# Nanobody replacements at the surface of an archaeal VapC toxin

The nanobody covered a largely helical surface of an archaeal VapC family toxin, part of a type II toxin-antitoxin system. This surface combined aromatic and aliphatic side chains with several polar and charged ones, some of them on adjoining loops.

Target sequence: MLLDTSAWIEFFIKSDKGAKVKDVLRRERCYTGIVTISEISNWAMKQNVPHEELIAIVTQATHVLPLNLSIARLAGGLNYKRKKVVKNWGMIDSMILATALTYSLNILTKDSHFGDLDNAEML

Starting nanobody sequence: QVQLAESGGGLVQPGGSLRLSCSASGGDLIFFDSGWYRQAPGKQRELVASITTFLDDTTNYADSVKGRFTISRDNVEKRVYLEMNNLKPEDTAVYYCNASLLRKEYWGQGTQVTVSS

In silico complex, binder last:
């Protein structure tokens, strides 16, 4: 399971959806895309929470998947196509989707931008 | 910056009960592991009880308080509590709230608990 930023935020704020994220983290091997680390860091600083400590939790609980040229190329193509059908689809969404497709992972997310995708599990 | 405040201390007879409360300003306790420590006169500060916040759902207690004290967290009120029952004179100390996330750590000013006849 690849966790996106929205899934991690629910986990950190201990919402009802965050309880589901915690169960998935215990049940199976989970992954985090490297671009999600940047989004979590920014969010943590906005919350006045030590961002380095939250990132350490992410790296302890999941395997962080890097970007590479193949993923970056795929993300660009996905972005072009997805923007035509999903309002406010962003390049970060495209990088997450490209990472998930490259590693044959389902995405665990609260973000409705992924809601039409066969490989998305909605919180 | 995170600042912790304890409340609920006081004077109680042996066998009595108290509820300590810890709150934070400048942050939210839901993001931290939390603990209660105590320090009696002439002794070092010791762990009384702790509760984890994220990966481990664990509480830990000092042997001297097991079965009598309960640590809990209220994520809505954003408080950490220590329920102290069947209090004994040896429980007399200043009680401190602690909040930590890995190597980041914060302490309250302490609240006095006195158990005396």
């Amino acid at each position: 399971m690849l966790l996106d930023t929205s899934a991690w935020i629910e986990f950190f704020i201990k919402s009802d959806k965050g309880a589901k994220v915690k169960d998935v983290l215990r049940r199976e091997r989970c992954y985090t895309g490297i671009v999600t680390i940047s989004e979590i860091s920014n969010w943590a600083m906005k919350q006045n929470v030590p961002h380095e400590e939250l990132i350490a939790i992410v790296t302890q609980a999941t395997h962080v998947l890097p970007l590479n040229l193949s993923i970056a190329r795929l993300a660009g193509g996905l972005n072009y196509k997805r923007k035509k059908v999903v309002k406010n689809w962003g390049m970060i969404d495209s990088m997450i989707l490209a990472t998930a497709l490259t590693y044959s992972l389902n995405i665990l997310t609260k973000d409705s931008h992924f809601g039409d995708l066969d490989n998305a599990e909605m919180l | 910056q995170v600042q912790l405040a304890e409340s609920g201390g006081g004077l109680v007879q042996p066998g009595g009960s108290l509820r300590l409360s810890c709150s934070a300003s400048g942050g939210d306790l839901i993001f931290f592991d939390s603990g209660w420590y105590r320090q009696a006169p002439g002794k070092q500060r010791e762990l009384v009880a702790s509760i984890t916040t994220f990966l481990d759902d664990t509480t830990n207690y000092a042997d001297s308080v097991k079965g009598r004290f309960t640590i809990s967290r209220d994520n809505v009120e954003k408080r950490v509590y220590l329920e102290m029952n069947n209090l004994k004179p040896e429980d007399t100390a200043v009680y401190y709230c602690n909040a930590s996330l890995l190597r980041k750590e914060y302490w309250g000013q302490g609240t006095q608990v006195t158990v005396s006849s």

All structures were computed, so every effect on binding described here is a prediction and not a measurement. Numbering runs sequentially along each chain and follows no antibody scheme. Replacements were always in the nanobody, and each variant was built from and compared with the current lead, initially the starting design.

## CDR1 and CDR3

The first variant was D28N/F31L/K104T. In CDR1, D28 had no steady target contact and F31 lay against target F12, W43 and V49, while K104 in CDR3 rested on target P50. The modelled interface was essentially as good as before, and the starting design remained the lead. Binder N28 grazed target Q47, L31 added target I13 and Q47 to the old contacts, and T104 stayed on P50. Contacts elsewhere shifted both ways: binder F32 reached target V49, for example, while binder L102 left target E53. These changes may have offset one another.

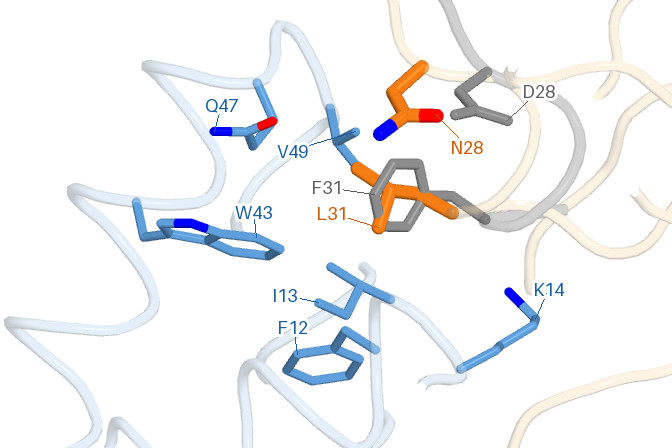
F31L and D28N near target F12, I13, W43, Q47 and V49, with old side chains in gray, new ones in orange and target residues in blue. The close-ups each come from a single predicted structure, whose polar contacts are dashed; the text counts only contacts that most of the models share.

K104T was then made alone, replacing the lysine that touched target P50. The result was a predicted gain, and this variant became the current lead. The threonine kept the P50 contact and formed backbone and side-chain hydrogen bonds with target E53. Its short, hydroxyl-bearing side chain probably suited this close approach better than a long, flexible lysine.

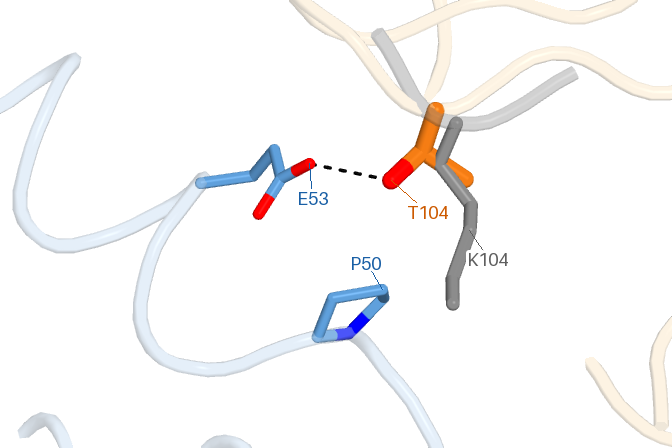
K104T beside target P50 and E53.

I30E/F31T/T104M altered both loops. Binder I30 had contacted target I13 and K14, F31 had lain against target F12, W43, Q47 and V49, and T104 had engaged target P50 and E53. The modelled interface deteriorated sharply. No reliable binding arrangement emerged, so the new contacts were unknown. Less nonpolar surface in CDR1 and the missing hydroxyl in CDR3 were both plausible causes, but could not be separated.

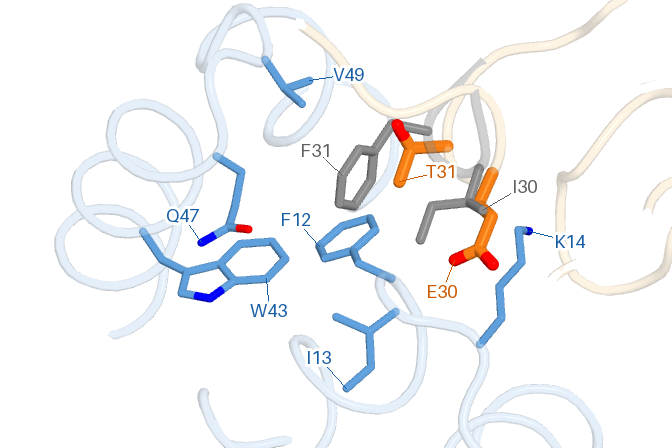
F31T and I30E laid onto the earlier design's pose, near target F12, I13, K14, W43 and V49.

## CDR1 and CDR2 around the target's loops and aromatic patch

T53L replaced the CDR2 threonine that hydrogen-bonded to target K14 through both backbone and side chain. It brought a large predicted loss, and the nanobody could not be placed with confidence. Leucine is bulkier and has no side-chain oxygen, so it probably deprived the lysine of a polar partner.

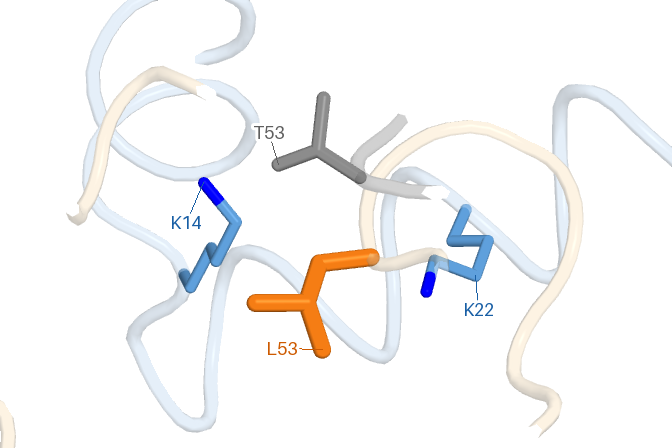
T53L with target K14 and K22.

In CDR1, G26R replaced a glycine whose backbone hydrogen-bonded to target N48. This was expected to reduce affinity, though less severely than T53L. The variant's position on the target was uncertain. Glycine permits backbone shapes that other residues disfavor, and the loop may have needed that freedom, or simply a small residue, to approach N48.

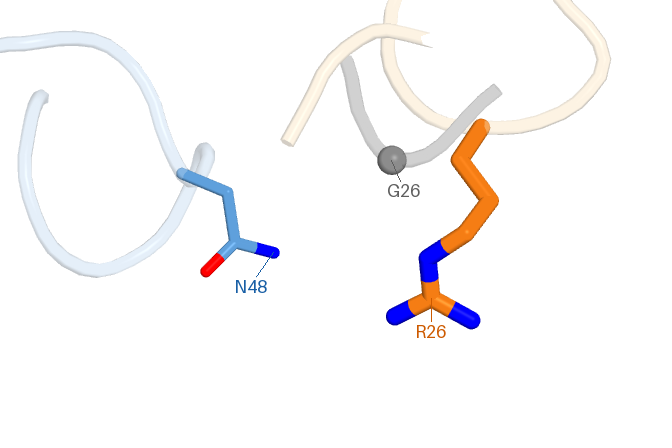
G26R next to target N48.

F54N exchanged a CDR2 ring that sat among target F11, F12, L54 and I57, at a position whose backbone also bonded to target K22. A large predicted loss followed, with no dependable model of the complex. A small, polar amide was presumably unable to cover the hydrophobic patch as phenylalanine had.

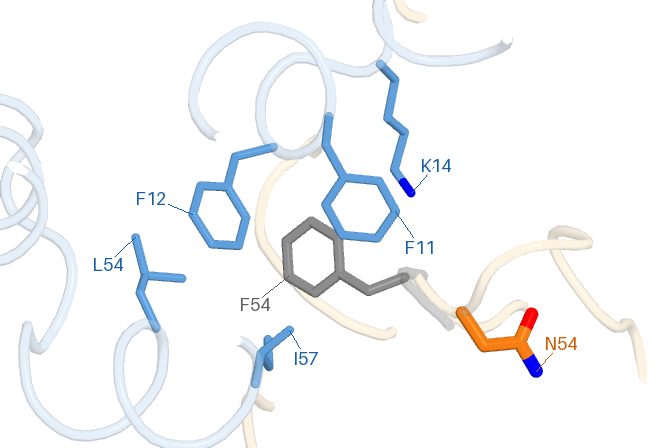
F54N among target F11, F12, K14, L54 and I57.

I30S shortened the CDR1 side chain that leaned on target I13 and K14. The modelled interface deteriorated greatly, and the binding geometry was left unresolved. Serine likely gave up the isoleucine's packing without reaching far enough to make useful contacts in return.

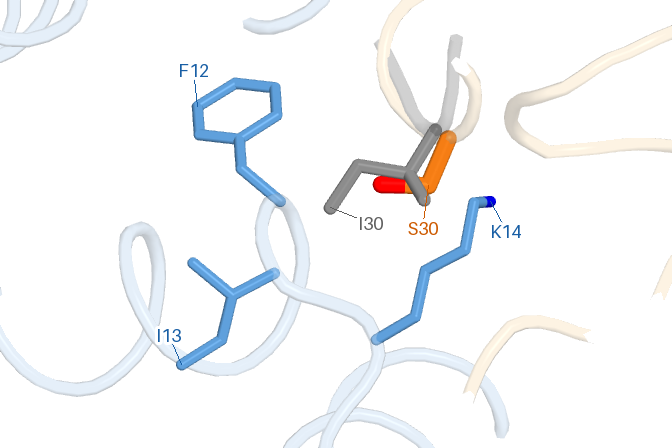
I30S beside target F12, I13 and K14.

I30F/T53R/F54M changed the isoleucine on target I13 and K14, the threonine bonded to K14, and the phenylalanine on target F11, F12, L54 and I57. The combination was expected to reduce affinity substantially, and it yielded no trustworthy pose. Crowding at binder position 30, a positive charge facing K14 and loss of the ring at binder position 54 could each have contributed.

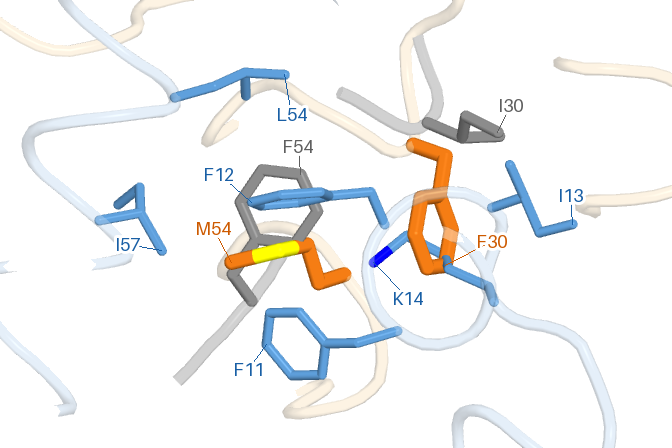
F54M and I30F superimposed on the earlier design's pose, with target F11, F12, I13, K14, L54 and I57.

G26T/I30R/T53Q involved the glycine bonded to target N48, the isoleucine against target I13 and K14, and the threonine bonded to K14. The predicted loss was large, and the new side chains could not be located reliably. An arginine near K14 may have been repelled, although either of the other replacements could also have been responsible. The lead still carried only K104T.

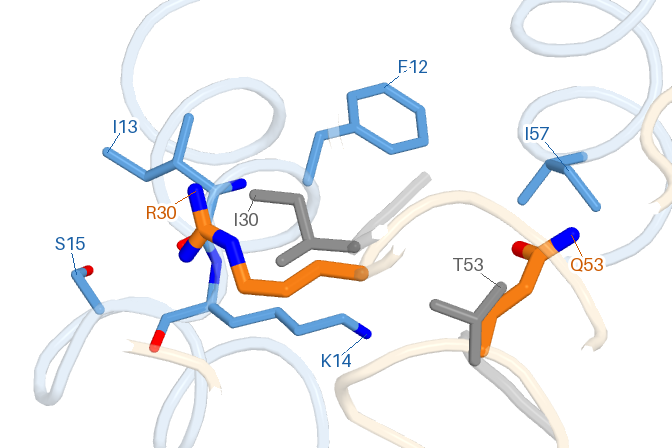
I30R and T53Q laid onto the earlier design's pose, near target F12, I13, K14, S15 and I57.

## The CDR3 edge and the CDR1 and CDR2 contacts

L102G removed a CDR3 side chain that rested against target E53. The modelled interface improved, making L102G/K104T the current lead. The glycine only brushed E53, but the backbone of neighboring binder R103 now hydrogen-bonded to that glutamate, while binder T104 lost its bonds to it. Removing a bulky nonpolar group beside the charge may have let the loop settle more favorably.

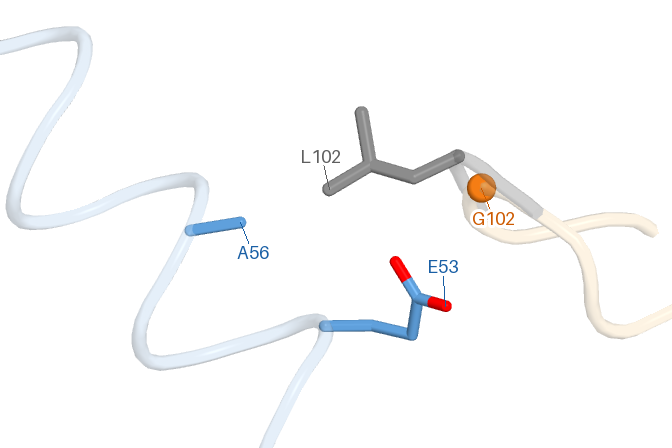
L102G with target E53 and A56.

F31L, now on its own, replaced a ring that in this lead touched target F12, I13, W43 and V49. Predicted binding was about unchanged, and the replacement was not kept. The leucine contacted target F12, W43, Q47 and V49. Binder F32 and L101 gained packing, whereas CDR2 lost contacts that included the salt bridge from binder D57 to target R26. The site apparently accepted an aliphatic hydrophobe as readily as an aromatic one.

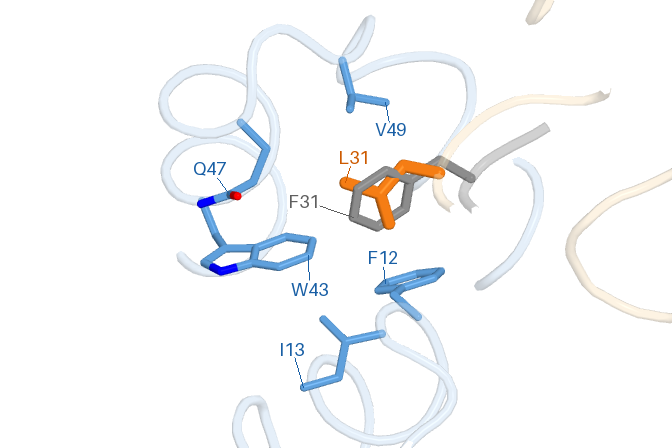
F31L among target F12, I13, W43, Q47 and V49.

T53D put a carboxylate in place of the threonine hydrogen-bonded to target K14. It was expected to reduce affinity greatly, and no convincing complex was obtained. The available contacts did not explain this, since aspartate would ordinarily complement lysine. Its geometry may have been unsuitable with the surrounding residues of this lead.

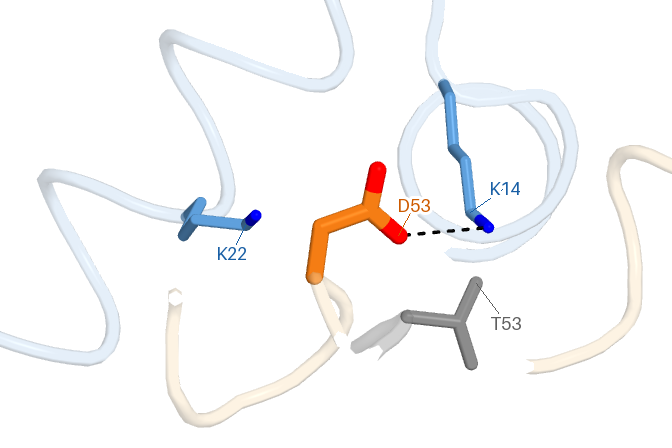
T53D near target K14 and K22.

T104D replaced the CDR3 threonine lying against target P50. The modelled interface deteriorated markedly. The aspartate scarcely reached P50, and the backbone hydrogen bond from binder R103 to target E53 disappeared. Repulsion between the new carboxylate and E53 was a likely reason.

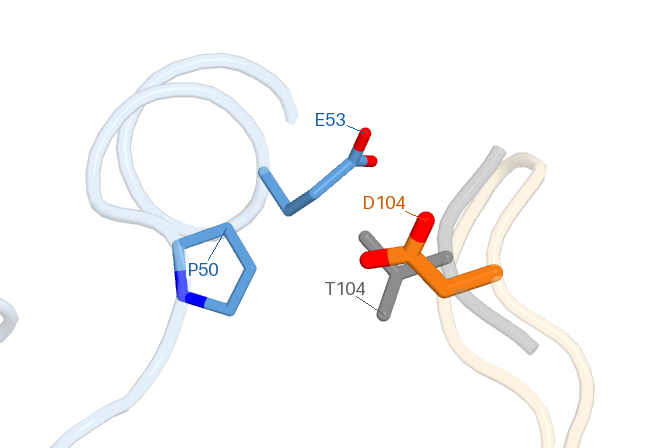
T104D beside target P50 and E53.

I30Y/G102V/T104V replaced the isoleucine on target I13 and K14, the glycine skimming target E53, and the threonine on target P50. Together they produced a large predicted loss and left the nanobody's placement in doubt. Added bulk at binder position 30 or 102 may have interfered with the fit, but no single replacement was isolated.

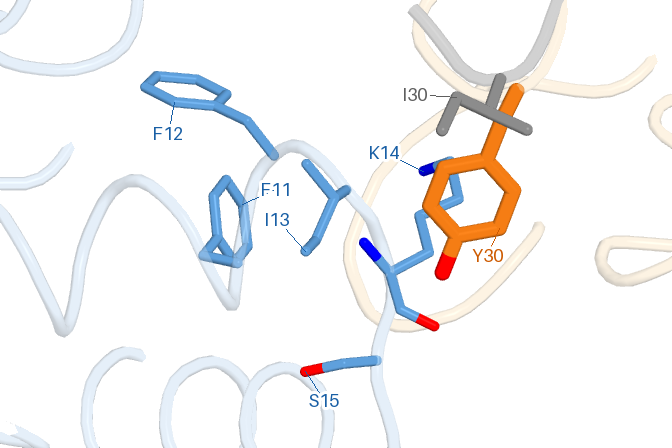
I30Y overlaid on the earlier design's pose, with target F11, F12, I13, K14 and S15.

D56E lengthened an acidic CDR2 residue that had no persistent contact with the target. There was no appreciable predicted gain or loss, so the lead kept D56. The glutamate also found no steady partner, which probably explained why this conservative change mattered so little.

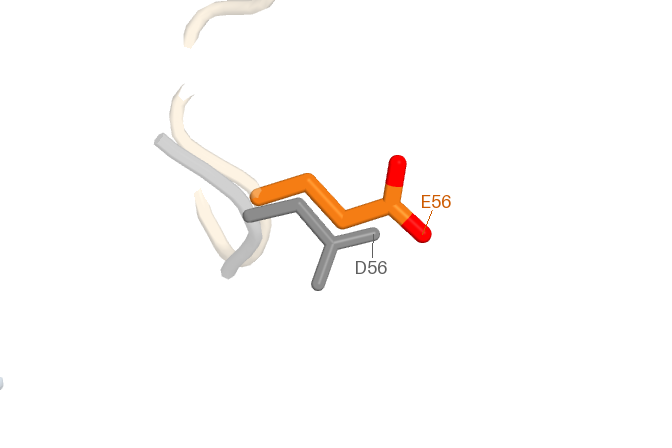
D56E, with no target residue close enough to be drawn.

## Contacts across the three CDR loops

I30N/F31L/T53D changed the isoleucine against target I13 and K14, the phenylalanine on target F12, I13, W43 and V49, and the threonine bonded to K14. This variant was expected to enhance affinity greatly, and it became the current lead, retaining L102G/K104T.

Binder N30 still touched target I13, hydrogen-bonded to its backbone, and used its own backbone to bond to target K14. Binder L31 covered target F12, I13, W43, Q47 and V49. Binder D53 lay against K14, formed a salt bridge with it and made a backbone hydrogen bond to target K22. Elsewhere, binder F32 reached V49, F54 reached K14, and the backbone of L55 bonded to target R26. Binder F54 lost its contact with target L54, and binder R103 its bond to target E53.

Alone, F31L had been neutral and T53D had caused a large predicted loss, so the effect of the aspartate seemed to depend on its neighbors. The CDR1 changes may have seated the nanobody so that D53 could pair with K14. I30N was never tried separately, and the gain could be credited only to the combination.

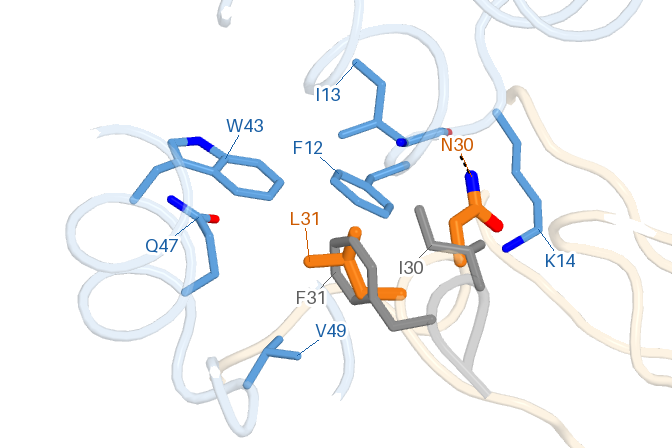
F31L and I30N with target F12, I13, K14, W43, Q47 and V49.

L31D/F54A/L55V replaced the leucine on the patch around target F12 and W43, the phenylalanine on target F11, F12, K14 and I57, and the leucine on target F11, I57, Q60 and A61. The modelled interface deteriorated severely, with no well-defined binding mode. Placing a charge against nonpolar residues while shrinking both CDR2 side chains probably removed much of the hydrophobic packing, though their separate shares were unknown.

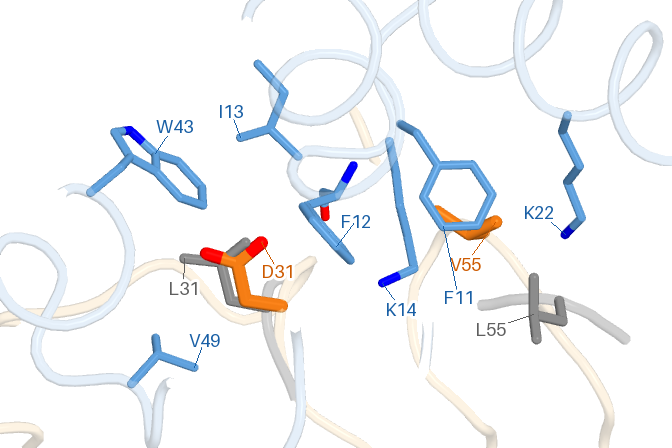
L31D and L55V laid onto the earlier design's pose, near target F11, F12, I13, K22, W43 and V49.

G102Y put an aromatic side chain on the CDR3 position that lightly touched target E53. The outcome was a large predicted loss, and the complex could not be modelled reliably. Taken with L102G, this suggested that the loop fitted best with little bulk there, or with glycine's flexibility.

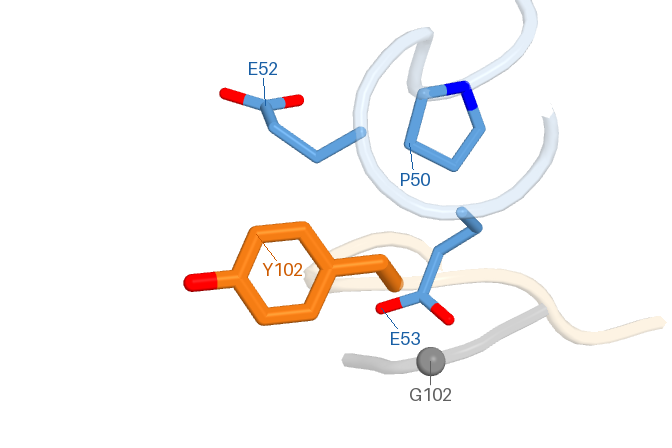
G102Y superimposed on the earlier design's pose, with target P50, E52 and E53.

## The whole interface

The best design overall was I30N/F31L/T53D/L102G/K104T. It showed a large predicted gain over the starting nanobody, and its interface was modelled with confidence.

Final nanobody sequence: QVQLAESGGGLVQPGGSLRLSCSASGGDLNLFDSGWYRQAPGKQRELVASITDFLDDTTNYADSVKGRFTISRDNVEKRVYLEMNNLKPEDTAVYYCNASLGRTEYWGQGTQVTVSS

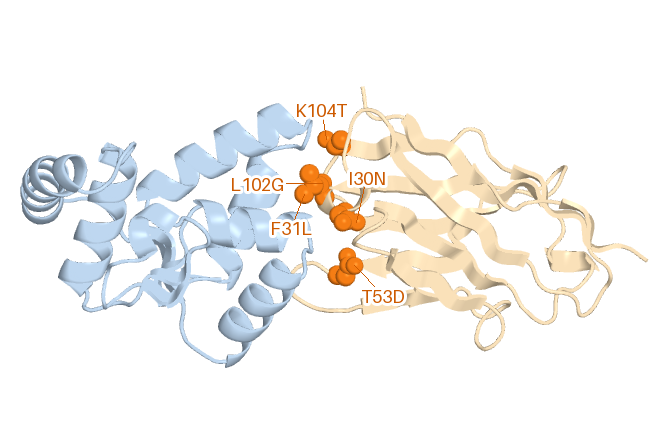
The final complex, with the target in pale blue, the nanobody in pale orange and side chains that differ from the start as orange spheres.

The predictions favored hydrophobic cover for the target's nonpolar patches: leucine or phenylalanine at binder position 31 against target F12, W43 and V49, and phenylalanine at binder position 54, alongside L55, against target F11 and I57. Around target I13 and K14, they favored binder N30 and D53 introduced together with L31. Outside that combination, isoleucine at 30 and threonine at 53 fared better than the alternatives tried. Binder D57 supplied salt bridges to target K22 and R26, although it was never varied.

Near target N48, P50 and E53, the predictions preferred small, uncharged binder residues, namely glycine at 26 and 102 and threonine at 104. They argued against bulk at either glycine, an acid at 104, serine at 30, leucine or an unaccompanied aspartate at 53, and variants that put small or polar side chains in place of the hydrophobic ones at 31 and 54.